# Swaps in an antibody Fv against a HicB family protein

The target was a HicB family toxin-antitoxin system protein from Actinomycetes, possibly a single domain of it.

Target sequence: MVEEVKTYHAEVTRDGRFWLIRVREIDRSTQALRYKDVVTMANELIEIMDGVKEDEYDLHLEVHLPSSVKDHQARAEVLREEAQRKQAEAAAEHRAAVQELLALGVSQREAGEVLGMSFQRVSQLAKSS

Starting Fv, with heavy (HC) and light (LC) chains each numbered sequentially: VH: QVQLQESGPGLVKPSETLSLTCTVSGFPFRFYLWHWVRQAPGKGLEWLGVISHSESTDYNTPFTSRLTISVDTSKNQFSLKLSSVTAADTAVYYCARGDRNPLDHWGQGTLVTVSS VL: EIVLTQSPDFQSVTPKEKVTITCRASQSIGKRLHWYQQKPDQSPKLLIKHATELFSGIPSRFSGSGSGTDFTLTINSLEAEDAATYYCQQDNSDPLTFGQGTKLEIK

Every structure and binding effect described here was computed rather than measured.

## 1. HC S56->K + LC R32->H

This pair was predicted to be neutral, so the starting design remained the running best. Originally, HC S56 in CDR-H2 hydrogen-bonded to target D37, while LC R32 in CDR-L1 lay against target D15 and G16 and formed a salt bridge with D15. The mutant could not be placed reliably on the target, leaving the tolerance unexplained.

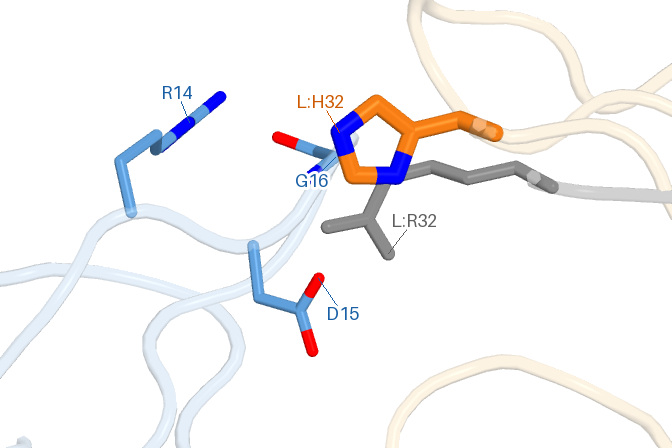
LC R32->H near target R14, D15 and G16, with the old side chain gray, the new one orange and target residues blue. Here and below, any dashes link polar atoms that lie close in one sampled model; the description keeps to bonds found in a majority of the models.

## 2. HC N101->R + LC D94->E

The double mutant ranked worse and was dropped. HC N101 in CDR-H3 had hydrogen-bonded to target D15 and touched F18, and LC D94 in CDR-L3 had paired with target R17. Both replacements were longer and may have fitted poorly, but without a trustworthy model that was only a guess.

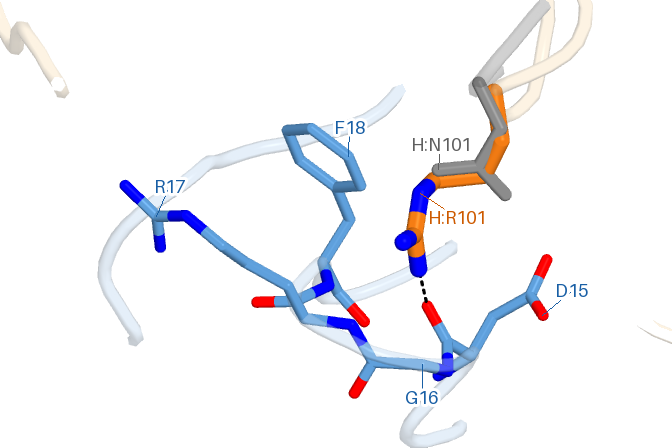
HC N101->R beside target D15, G16, R17 and F18.

## 3. HC S56->D + LC D94->N

Together these swaps were predicted to be deleterious. An aspartate at HC 56 might have repelled target D37, the serine's partner, while asparagine at LC 94 lacked the charge for a salt bridge with target R17. The geometry was uncertain, and neither swap could be blamed individually.

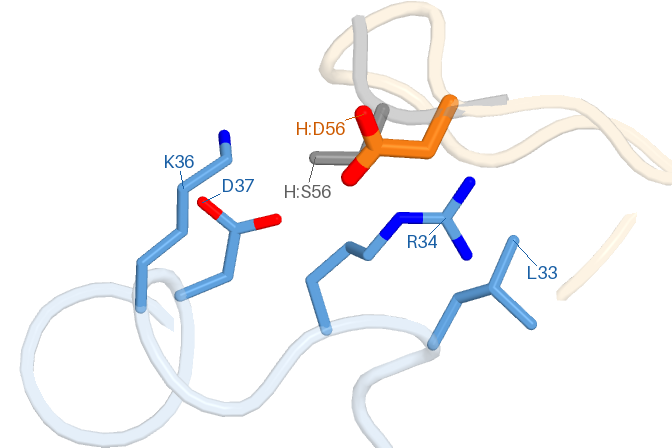
HC S56->D with target L33, R34, K36 and D37.

## 4. HC L33->D + HC N101->P

By the score, this combination was inferior to the running best. HC L33 in CDR-H1 had rested against target F18, Q31 and L33, a largely nonpolar patch where burying a charge would probably be costly. Proline at HC 101 removed the amide that had bonded to target D15 and may have constrained CDR-H3. No dependable structure was available to check either idea.

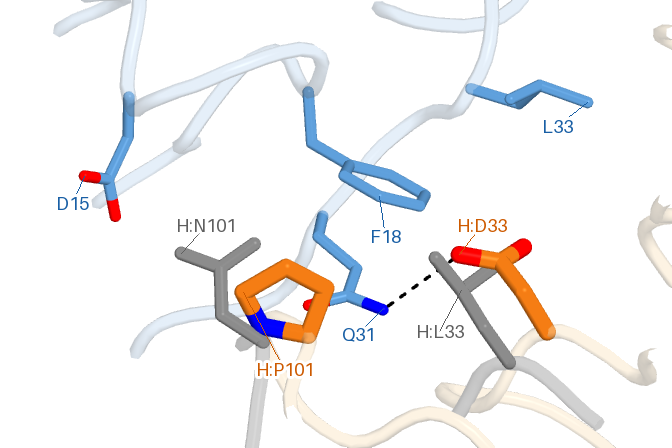
HC L33->D + HC N101->P among target D15, F18, Q31 and L33.

## 5. HC F31->L

This single CDR-H1 swap ranked far better and became the running best. The phenylalanine had contacted target R28, L45, I48 and M49. Leucine kept L45 and I48, gave up R28 and M49, and added E44, while the backbone hydrogen bonds to target T30 and Q31 survived. The smaller, branched side chain probably fitted more comfortably against the target helix while its backbone held the neighbouring strand.

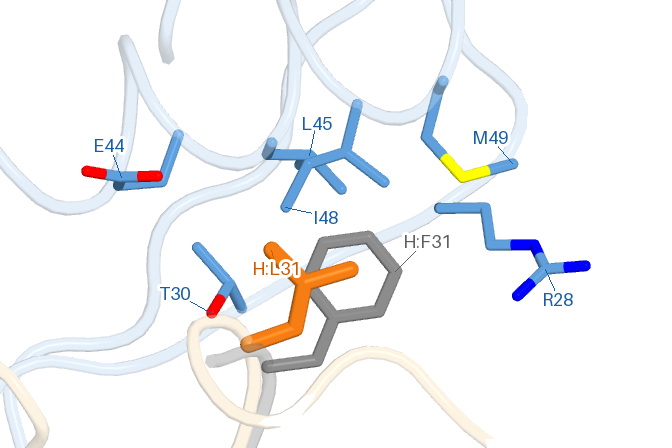
HC F31->L with target R28, T30, E44, L45, I48 and M49.

## 6. LC D94->G

Glycine here was predicted to be neutral and was not kept. The salt bridge to target R17 gave way to a backbone hydrogen bond with the same residue. That bond may have compensated, or the charge may have been dispensable because HC D58 also paired with R17.

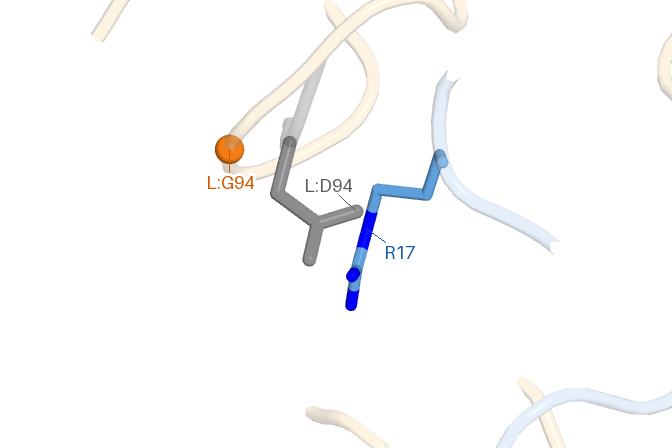
LC D94->G next to target R17.

## 7. HC L33->N + LC S93->Q

These two swaps ranked worse than the running best. Asparagine at HC 33 touched target L33 instead of F18 and Q31. HC S52 also gained contact with target L33, but HC L31 lost its backbone bond to target Q31. LC 93 in CDR-L3 only grazed target R17 with either side chain, which made the HC swap the likelier cause, though it was not isolated.

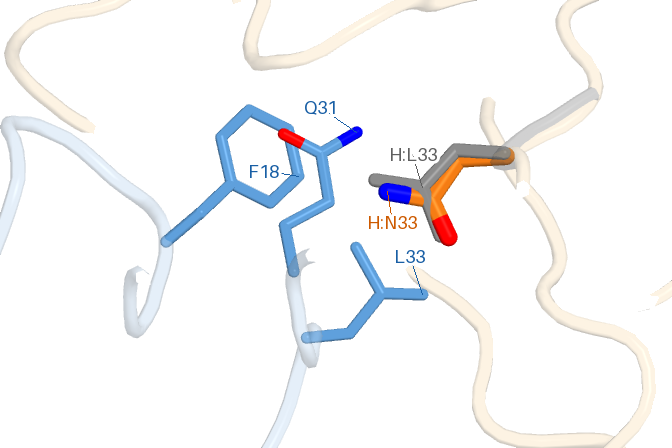
HC L33->N beside target F18, Q31 and L33.

## 8. HC R30->Y + HC R100->L

The score left this pair about level with the running best, which stayed unchanged. Tyrosine at HC 30 in CDR-H1 lost the salt bridge to target E44 but lay against E44 and I48. Leucine at HC 100 in CDR-H3 contacted target S29 and T30 rather than L20 and S29. HC Y32 gained a hydrogen bond to target R28, and a backbone bond to target Q31 passed from HC L31 to HC N101. Gains and losses plausibly cancelled.

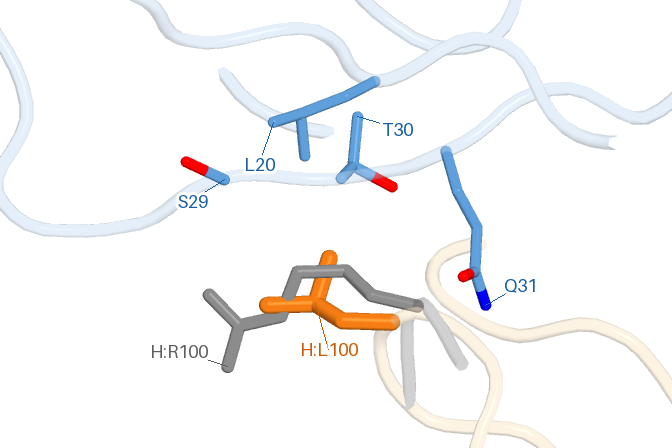
HC R100->L with target L20, S29, T30 and Q31.

## 9. HC G98->E + LC D91->S

This combination was predicted to be beneficial, and both swaps were carried forward. HC G98 in CDR-H3 had hardly reached the target, whereas glutamate formed a salt bridge with target R17. Serine at LC 91 in CDR-L3 gave up a backbone bond to R17 and contact with target F18.

Target R17 also lost its bonds to HC D58 and LC N92, HC L33 left target F18, and HC Y32 gained a hydrogen bond to target R28. Relocating an acid from LC to HC may have given R17 a better-placed partner, but the credit belonged to the pair.

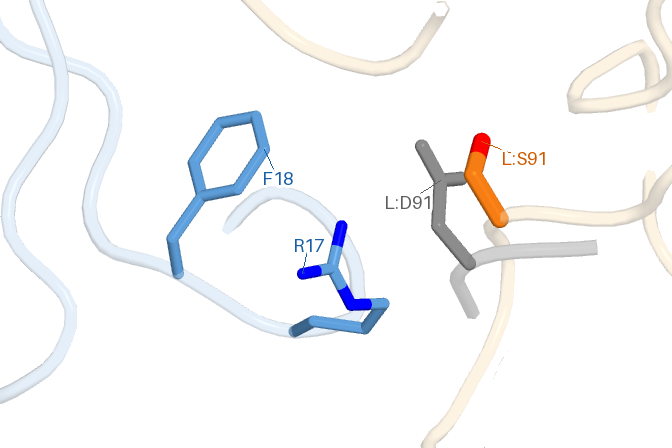
LC D91->S near target R17 and F18.

## 10. HC S52->N

Asparagine at this CDR-H2 position was inferior by the score. The serine had only brushed target L33 and D37. Its replacement hydrogen-bonded to D37, and LC N92 regained its backbone bond to target R17, but HC Y32 lost target R28. The contacts did not clearly explain the result, though desolvating a larger polar group may have cost more than its bond returned.

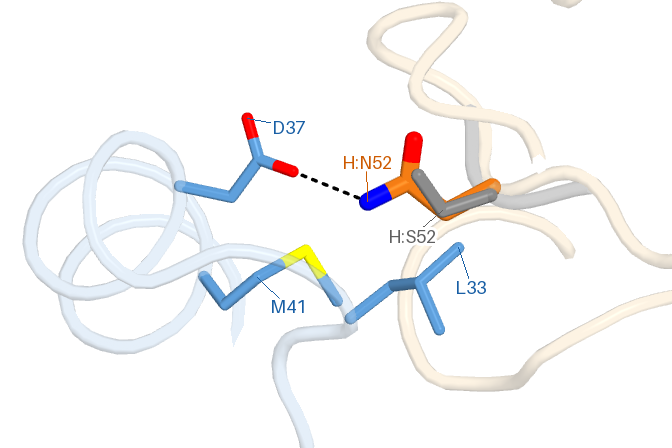
HC S52->N with target L33, D37 and M41.

## 11. LC R32->Y + LC L96->F

The two aromatic swaps ranked about the same as the running best and were not adopted. Tyrosine replaced the salt bridge to target D15 with hydrogen bonds to D15 and the G16 backbone. Phenylalanine in CDR-L3 kept contact with target R17 and added F18, which HC L33 and HC E98 now touched too. Meanwhile, R17 switched its salt bridge from HC E98 back to HC D58, perhaps offsetting the extra packing.

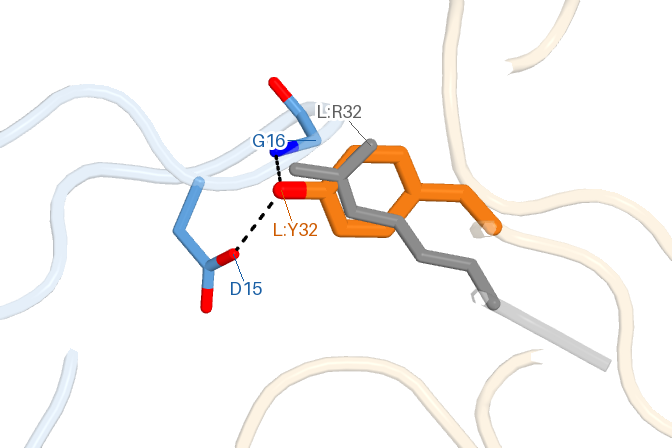
LC R32->Y beside target D15 and G16.

## 12. HC L33->H

On its own, this swap was predicted to be deleterious. Histidine kept the contacts with target Q31 and L33, added A32 and hydrogen-bonded to the Q31 backbone. However, HC L31 lost its own backbone bond to Q31, as in mutant 7. Taken with the aspartate and asparagine mutants, this suggested that polar side chains suited the position less well than leucine.

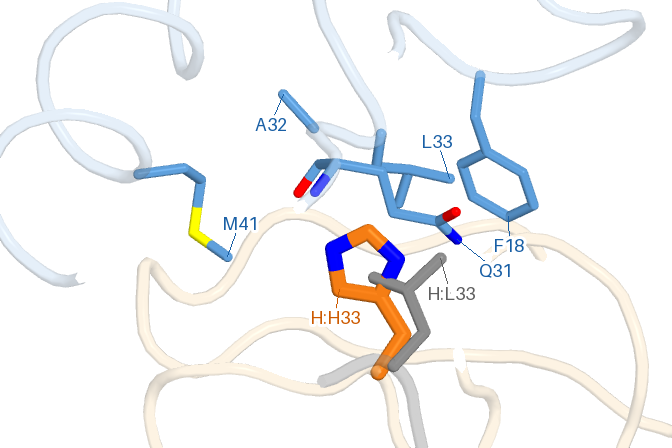
HC L33->H among target F18, Q31, A32, L33 and M41.

## 13. HC I51->F + HC S54->R

This CDR-H2 pair ranked worse and was discarded. HC I51 had made no consistent target contact, and phenylalanine scarcely reached target L33. Arginine at HC 54 leaned on target T40 but lost the hydrogen bond to D37. HC H53 gained target M41, while HC Y32 lost target R28. Either the missing hydrogen bonds or added bulk within the loop could have been responsible.

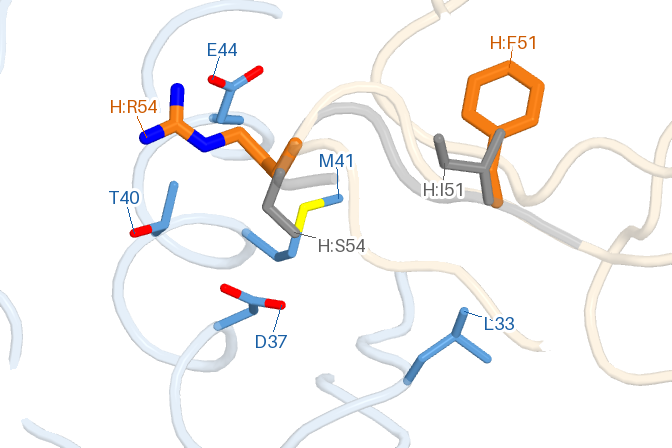
HC I51->F + HC S54->R with target L33, D37, T40, M41 and E44.

## 14. HC S54->L + HC R100->L

The double leucine mutant was superior by the score and became the running best. HC L54 traded the hydrogen bond to target D37 for packing against D37, T40 and M41 on the helix. HC L100 lay across target L20, S29, T30 and Q31, without arginine's backbone bond to Q31. HC H53 gained target M41, and HC V50 lost target L33.

Broader nonpolar contact probably outweighed the lost bonds. HC R100->L had also appeared in neutral mutant 8, which hinted at a role for HC L54, but neither swap was tested alone.

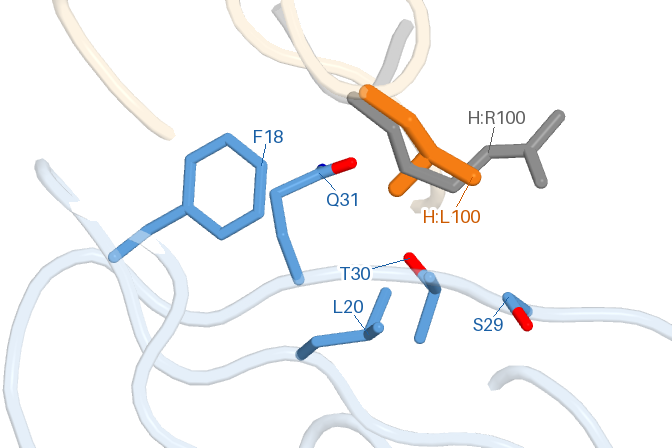
HC R100->L near target F18, L20, S29, T30 and Q31.

## The best design and what the predictions favored

Mutant 14 was the overall best, ranking far better than the start, with a confidently modelled interface. It carried HC F31->L + HC S54->L + HC G98->E + HC R100->L + LC D91->S.

Final sequence: VH: QVQLQESGPGLVKPSETLSLTCTVSGFPFRLYLWHWVRQAPGKGLEWLGVISHLESTDYNTPFTSRLTISVDTSKNQFSLKLSSVTAADTAVYYCAREDLNPLDHWGQGTLVTVSS VL: EIVLTQSPDFQSVTPKEKVTITCRASQSIGKRLHWYQQKPDQSPKLLIKHATELFSGIPSRFSGSGSGTDFTLTINSLEAEDAATYYCQQSNSDPLTFGQGTKLEIK

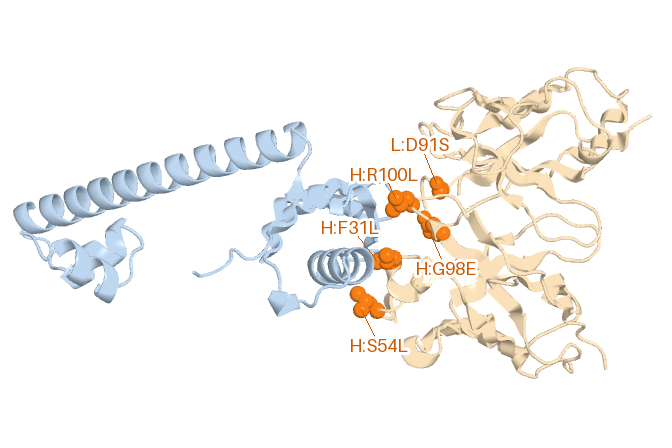
The whole final complex, with the target pale blue, the binder pale orange and side chains differing from the start as orange spheres.

The predictions favored leucines against the target's helix and strands. The clearest cases were HC 31, against target L45 and I48 with backbone bonds to T30 and Q31, and HC 33, against target Q31 and L33. Leucines at HC 54 and 100 were favored as a pair.

Complementary charges surrounded that core: HC R30 with target E44, HC D58 with target R34, LC R32 with target D15, and HC E98 (introduced with LC S91) and LC D94 with target R17. The charges at HC 30, LC 32 and LC 94 appeared replaceable.

The predictions argued against phenylalanine at HC 31, polar residues at HC 33 and asparagine at HC 52. Less certainly, since they came from paired swaps, they disfavored an acid at HC 56, replacing HC N101, and HC F51 with HC R54. Overall, they favored well-fitting aliphatic side chains and preserved backbone bonds at HC 31 over simply adding contacts.